Mutating a nanobody against a Brevibacillus DUF1292 protein

The target is a DUF1292 domain-containing protein from Brevibacillus, possibly just one domain of it: MKFYELHDPYYALIKAPDKNEAIKVYTEHVADDDGTLHEEIREVDRDYALVSFSKGSTEDNEKVPIKEILDDFTKDGSAVLLISRELL

The starting binder is a 120-residue nanobody: EVQLVESGGGLVQAGGSLRLSCAASGFTSLGLLDTWYRQAPGKEREWVAAINFYRRTDYADSVKGRFTISRDNSKNTVYLQMNSLKPEDTAVYYCNVLSRTAREGIIDYWGQGTQVTVSS

Folding the sequences together gives this model.
């Protein structure tokens, strides 16, 4: 499983097996493809993704157990791990 | 098709506990906010508790300290742990799931409700 960031039009951190699936997940849940997503998407290292996810997950609730963060991070399947709070 | 199924309601003595569950099936949309509401006979529907995408929780004053909302993402299930129950908590409890898709924007879904009855 790989990890991807997109910043525009809205930030998301996505867990997916490949770039095409990451774009599909983004366009399904975050925003339509304006024709630029394929060029703007960036694969990120697993360590970077885990740290980013942990910081984002605890920003609003510092008491989220580390085990729950790890379980969400490591479970099978594609997922949006972080999403811009503007969309909440 | 998205379906929400509440369970865990029933009859309980005052001071007792119940755990409600709201399980989502057919759900492929991103869950933004999960909320429990309740409606007692002859009263308007009342907001009870909420948990958002980042697990931030909030509670109505009437239940704060007694109820705990939580979520298990692996089961697509939201829970309401109700402790120190009072007759005033008697109501039908509903779950509401707020979802987002890029195409349709924000859509909410409702469960059918589960009855909670607290006897004195």
């Amino acid at each position: 499983m790989k990890f991807y960031e997109l910043h525009d039009p809205y930030y998301a951190l996505i867990k997916a097996p490949d770039k095409n699936e990451a774009i599909k997940v983004y366009t399904e849940h975050v925003a339509d493809d304006d024709g630029t997503l394929h060029e703007e998407i960036r694969e990120v290292d697993r360590d970077y993704a885990l740290v980013s996810f942990s910081k984002g997950s605890t920003e609003d609730n510092e008491k989220v157990p580390i085990k729950e963060i790890l379980d969400d991070f490591t479970k099978d399947g594609s997922a949006v791990l972080l999403i811009s709070r503007e969309l909440l | 098709e998205v379906q929400l199924v509440e369970s865990g309601g029933g009859l309980v003595q005052a001071g007792g506990s119940l755990r409600l569950s709201c399980a989502a099936s057919g759900f492929t949309s991103l869950g933004l906010l999960d909320t429990w509401y309740r409606q007692a006979p002859g009263k308007e529907r009342e907001w009870v508790a909420a948990i958002n995408f980042y697990r931030r929780t909030d509670y109505a004053d009437s239940v704060k300290g007694r109820f705990t909302i939580s979520r298990d993402n692996s089961k697509n299930t939201v829970y309401l742990q109700m402790n120190s129950l009072k007759p005033e908590d008697t109501a039908v409890y509903y779950c509401n799931v707020l979802s987002r898709t890029a195409r349709e924007g924000i859509i909410d879904y409702w469960g059918q409700g589960t009855q909670v009855t607290v006897s004195s």

Residues are numbered sequentially along each chain, not by an antibody scheme. The target site combines a hydrophobic strand (Val80 to Ile83), nearby Arg85, Leu87 and Leu88, a helix end around His29, and the acidic Glu68 and Asp72. The nanobody meets it with all three CDR loops and framework Asn73.

Every structure and binding effect here is computed, and none has been measured. Each mutant is compared with the parent, meaning the best design up to that point.

1. Relative to the parent, Tyr54Ile makes the predicted interaction much weaker. In the binder's CDR2, Tyr54 lies against target Gly56, Leu82, Arg85 and Leu88 and hydrogen-bonds to the Ile83 backbone. Isoleucine is shorter and has no hydroxyl to offer, and the mutant finds no reliable pose.

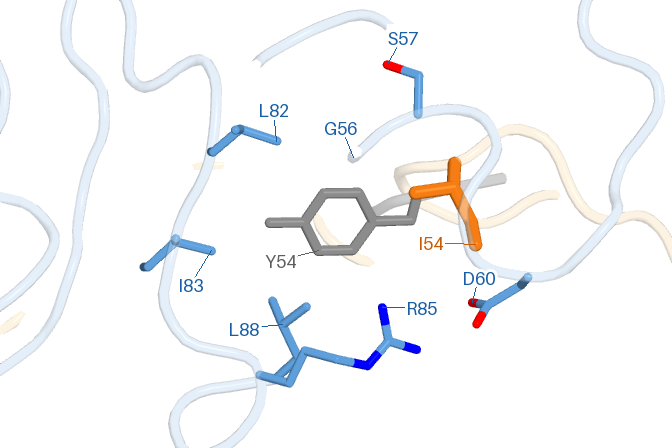
Tyr54Ile near target Gly56, Leu82, Ile83, Arg85 and Leu88, with the old side chain gray, the new one orange and the target's residues blue. Throughout, dashed lines are the polar contacts of just the one model drawn; the text counts only contacts that most of the models share.

2. With Phe53Met, the binder's modelled hold on the target loosens. Phe53, also in CDR2, rests on target Val80, Leu81 and Ile83. Methionine is hydrophobic too, but a flexible chain may substitute poorly for a flat ring, and its placement is uncertain.

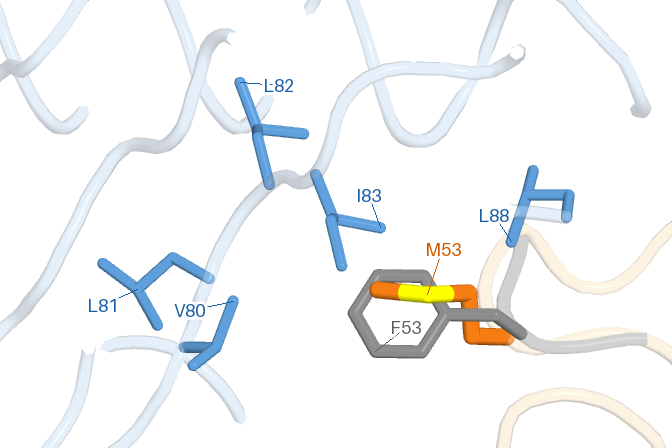
Phe53Met beside target Val80 to Ile83 and Leu88.

3. The Leu32Phe mutant, set against the parent, is a weaker predicted binder. Leu32 in CDR1 makes a hydrophobic contact with target Leu88. The larger ring may be hard to fit there, though the model gives no dependable pose to check.

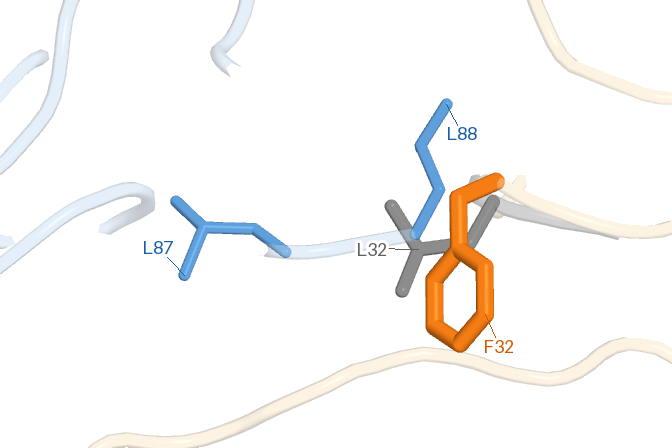
Leu32Phe overlaid on the parent's pose, with target Leu87 and Leu88.

4. Arg56Gly brings no predicted gain or loss, and the parent stays. This CDR2 position only grazes target Asp60 with either residue, while binder Tyr54 picks up a contact with Asp60. The arginine seems to contribute little, despite the opposite charge nearby.

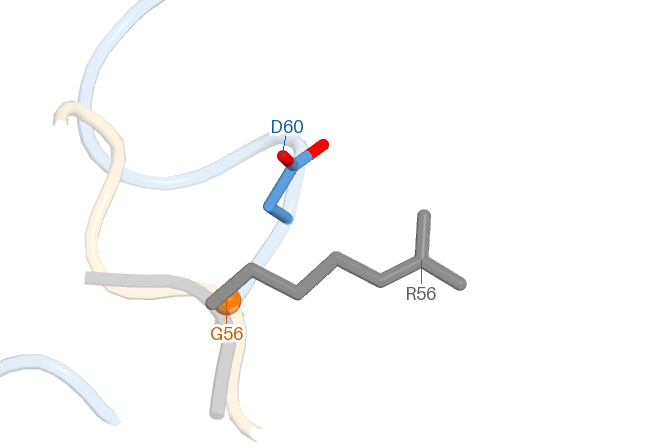
Arg56Gly next to target Asp60.

5. Compared with the parent, Leu33Glu strengthens the computed interaction and is carried forward. Neither residue at this CDR1 position keeps steady contact with the target, so the contacts do not explain the gain.

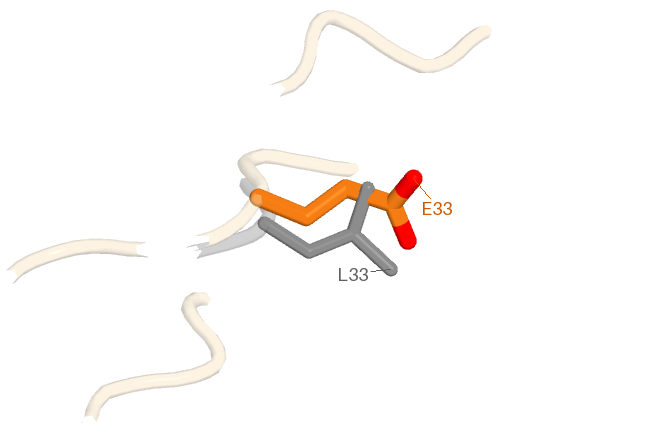
Leu33Glu, with no target residue close enough to draw.

6. With Thr57Ile+Leu98Gln+Arg103Lys, the predicted hold tightens, and all three join the parent. None of the old residues has a lasting target contact. Now Ile57 in CDR2 brushes target Asn61 and Lys103 in CDR3 brushes target Asp32, while Gln98 stays clear. These touches explain little, and no single mutation can take the credit.

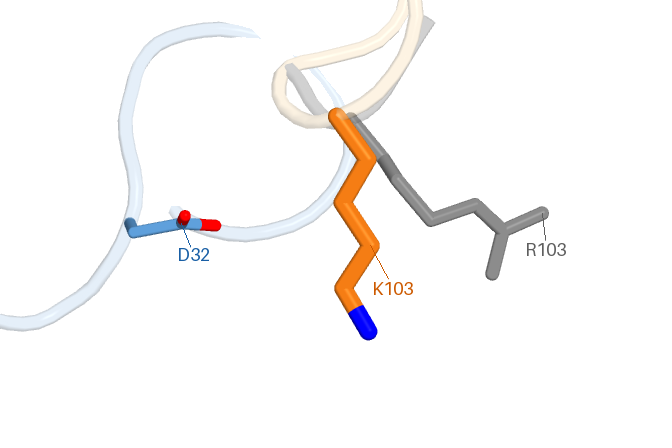
Arg103Lys near target Asp32.

7. Leu30Phe+Glu33Leu+Tyr54Ile is expected to bind far more weakly than the parent, and it cannot be docked with confidence. It replaces CDR1's Leu30, which touches target His29 and Val80, reverses the gain at position 33, and again removes the tyrosine. Tyr54Ile was damaging alone and could be enough here, so we learn little about Phe30.

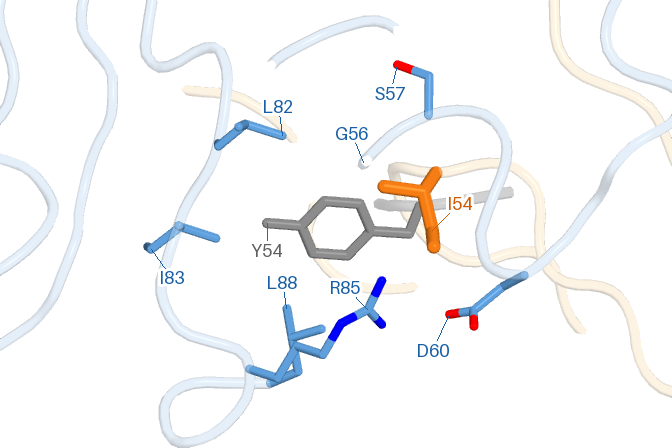
Tyr54Ile overlaid on the parent's pose, among target Gly56, Leu82, Ile83, Arg85 and Leu88.

8. Phe53Leu is dropped, with much worse predicted binding. The parent's ring sits against target Leu81 and Ile83, whereas the mutant has no trustworthy pose. Leucine keeps the greasy character but probably lacks the reach and flat face to cover the strand.

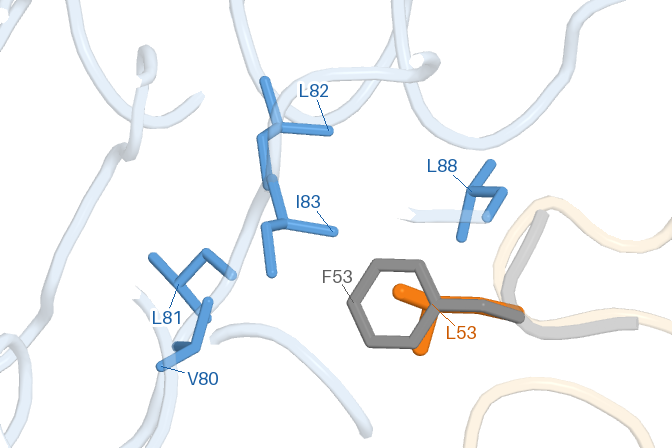
Phe53Leu beside target Val80 to Ile83 and Leu88.

9. Relative to the parent, Gly31Pro makes the modelled interaction stronger, and it is kept. Neither residue steadily touches the target, and binder Leu30 even loses its backbone hydrogen bond to target His29. Proline restricts the backbone far more than glycine, so it may steady CDR1 in a useful shape, but that is an inference.

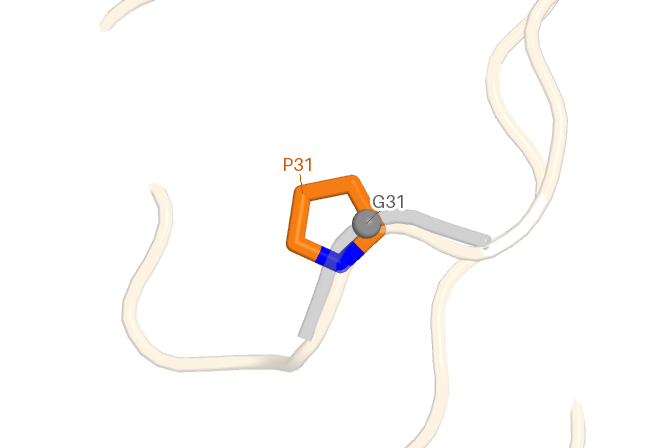
Gly31Pro, with no target residue within drawing range.

10. With Arg100Val+Thr101Arg+Ile106Asp in CDR3, the computed hold loosens sharply and no convincing pose remains. Arg100 had hydrogen-bonded to the backbone of target His29 and Val30 and leaned on His29 and Leu87. Thr101 only skimmed target Glu28 and His29, and Ile106 skimmed Leu87. Valine's side chain cannot make those hydrogen bonds, so it is the likeliest cause, although it is not isolated.

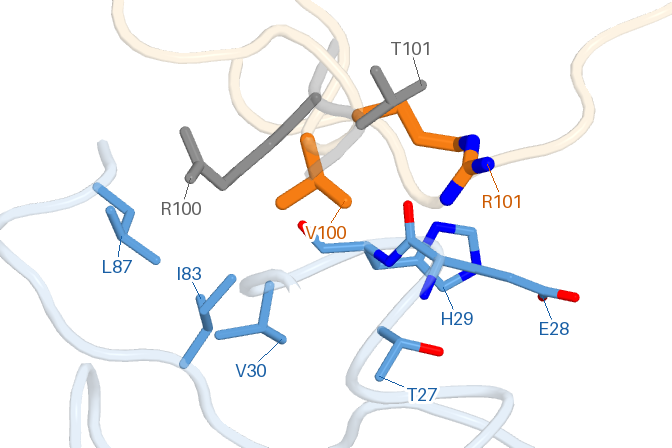
Arg100Val and Thr101Arg overlaid on the parent's pose, with target Thr27 to Val30, Ile83 and Leu87.

11. Tyr54Ile, set against the current parent, is a far weaker predicted binder. This time there is a pose to inspect. Isoleucine still meets target Arg85 and Leu88, but loses Gly56, Leu82 and Ile83, including the backbone hydrogen bond. It appears to fill only part of the tyrosine's space.

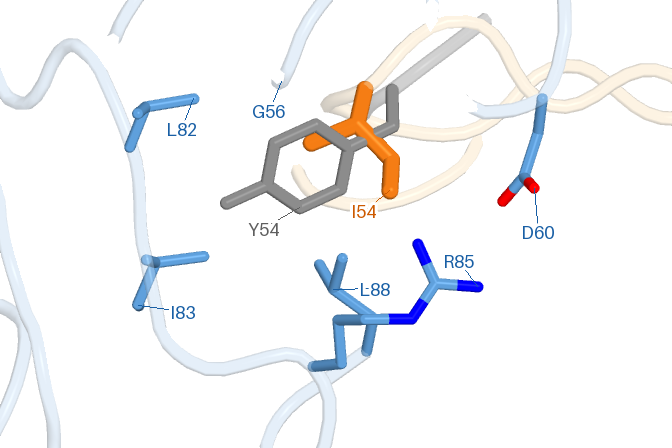
Tyr54Ile among target Gly56, Leu82, Ile83, Arg85 and Leu88.

12. Asp58Thr is a keeper, predicted to bind better. This CDR2 position has no persistent target contact before or after. Removing a negative charge might suit an acidic target, but the contacts offer no explanation.

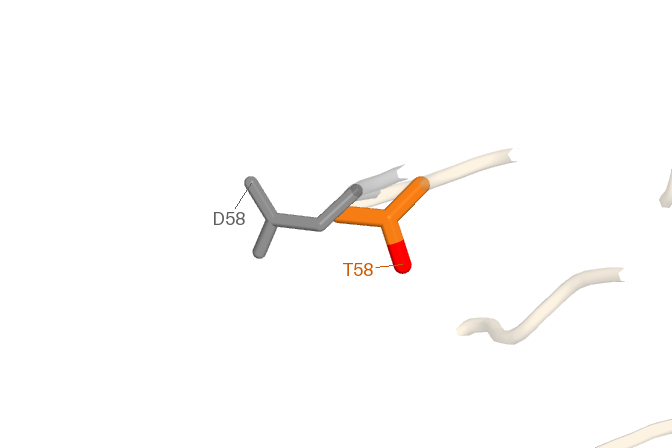
Asp58Thr, with no target residue near enough to show.

13. Compared with the parent, Phe53Ile greatly weakens the computed interaction. Phenylalanine now spans the target strand from Val80 to Ile83. The short, branched isoleucine loses all of that and merely grazes target Leu88, again suggesting that shape matters as well as hydrophobicity.

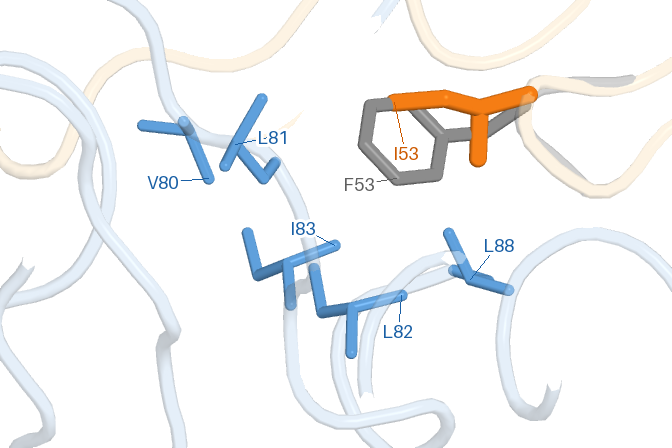
Phe53Ile beside target Val80 to Ile83 and Leu88.

14. With Leu32Ile+Tyr54Trp+Ala102Pro, the predicted hold becomes much looser. Ile32 still touches target Leu88. Trp54 keeps a hydrogen bond to the target's Ile83 backbone and contacts Ile83, Arg85 and Leu88, but gives up Gly56 and Leu82. In CDR3, Pro102 lies along target Glu28 to Ala31 but lacks the amide hydrogen of alanine, and the backbone bond to Glu28 disappears. Either loss could matter, and the blame cannot be divided.

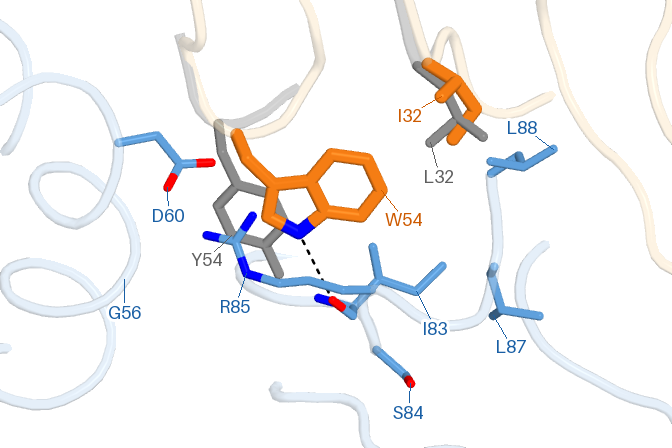
Tyr54Trp and Leu32Ile near target Gly56, Ile83, Arg85, Leu87 and Leu88.

15. The Phe53Asp mutant is expected to be a much weaker binder than the parent, and its pose is unresolved. It trades the ring covering target Val80 to Ile83 for a small charged group, which would probably be costly to bury against that hydrophobic strand.

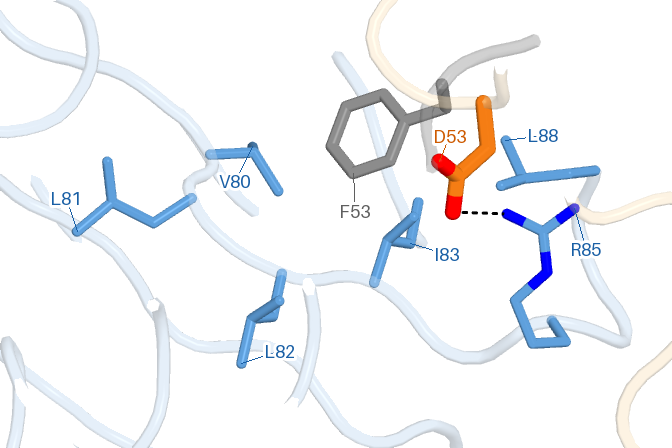
Phe53Asp beside target Val80 to Ile83, Arg85 and Leu88.

16. Arg55Phe is dropped, with far worse modelled binding and no settled pose. Arg55 in CDR2 forms salt bridges with target Glu68 and Asp72, lies against Val64, and makes a backbone hydrogen bond to Asn61. Phenylalanine might suit the valine, but it leaves the acids without their positive partner.

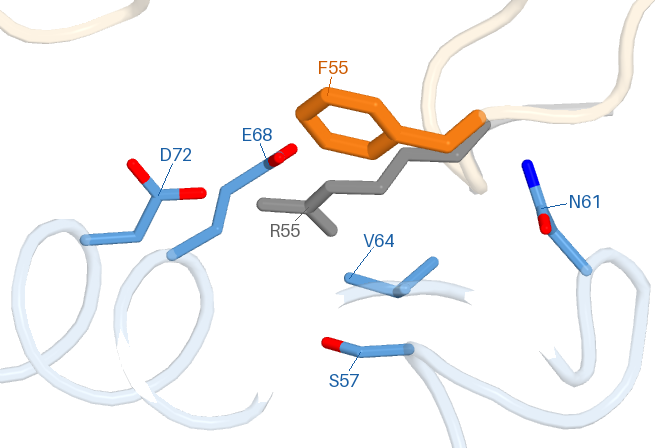
Arg55Phe overlaid on the parent's pose, with target Asn61, Val64, Glu68 and Asp72.

17. Relative to the parent, Thr28Asn+Leu30Trp+Arg100Gln makes the predicted interaction much weaker. Where CDR1's Thr28 only brushed target His29, asparagine hydrogen-bonds to Glu28 and His29. Binder Ser29 also reaches target Val80, and binder Ala102 reaches Asp32. But Trp30 loses the leucine's contacts with His29 and Val80, and Gln100 keeps target Leu87 without the backbone bonds to His29 and Val30. The losses seem to outweigh the additions, though their shares are unknown.

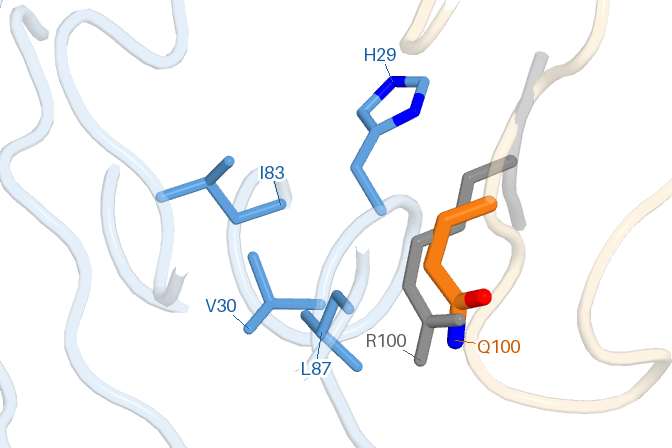
Arg100Gln near target His29, Val30, Ile83 and Leu87.

18. With Phe53Met on the current parent, the computed hold loosens greatly. Methionine touches target Ile83 and Leu88 but leaves Val80, Leu81 and Leu82, and a new contact between binder Tyr54 and target Ser57 does not make up for it. Like the other replacements here, it seems unable to cover the strand as the ring does.

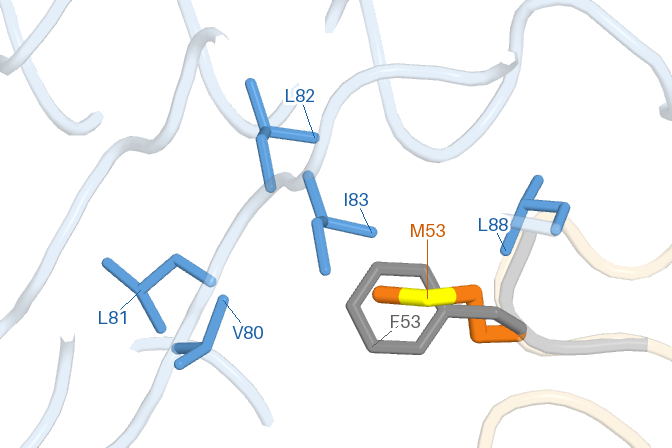
Phe53Met with target Val80 to Ile83 and Leu88.

The best design is mutant 12, which carries Gly31Pro+Leu33Glu+Thr57Ile+Asp58Thr+Leu98Gln+Arg103Lys. It is predicted to bind far better than the starting nanobody, with a confidently modelled interface.

Its sequence is: EVQLVESGGGLVQAGGSLRLSCAASGFTSLPLEDTWYRQAPGKEREWVAAINFYRRITYADSVKGRFTISRDNSKNTVYLQMNSLKPEDTAVYYCNVQSRTAKEGIIDYWGQGTQVTVSS

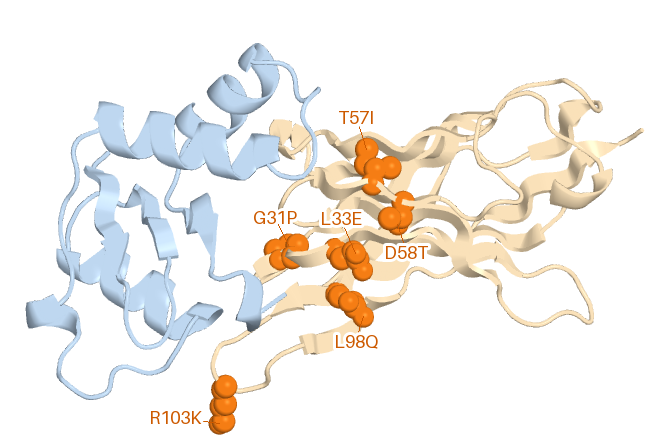
The final complex, with the target pale blue, the binder pale orange and the side chains that differ from the start as orange spheres.

So what does this target want? The predictions favor a CDR2 with phenylalanine at 53 across the target's Val80 to Ile83 strand, tyrosine at 54 bonding to the Ile83 backbone, and arginine at 55 paired with Glu68 and Asp72. They disfavor aliphatic or acidic residues at 53, isoleucine at 54, and swapping the charge at 55 for a ring.

Around that core, the favored binder keeps Leu32, rather than phenylalanine, against target Leu88, and Leu30 against His29 and Val80. Its Arg100 and Ala102 hydrogen-bond to the target backbone from Glu28 to Val30. Positions 30, 100 and 102 were only changed in combinations, so the case for them is less direct, and framework Asn73, which bonds to target Asp72 and Lys75, is untested.

The predicted gains all come from positions with little or no target contact. The models therefore favor preserving the contacting side chains and varying their neighbors, as with Pro31, Glu33 and Thr58.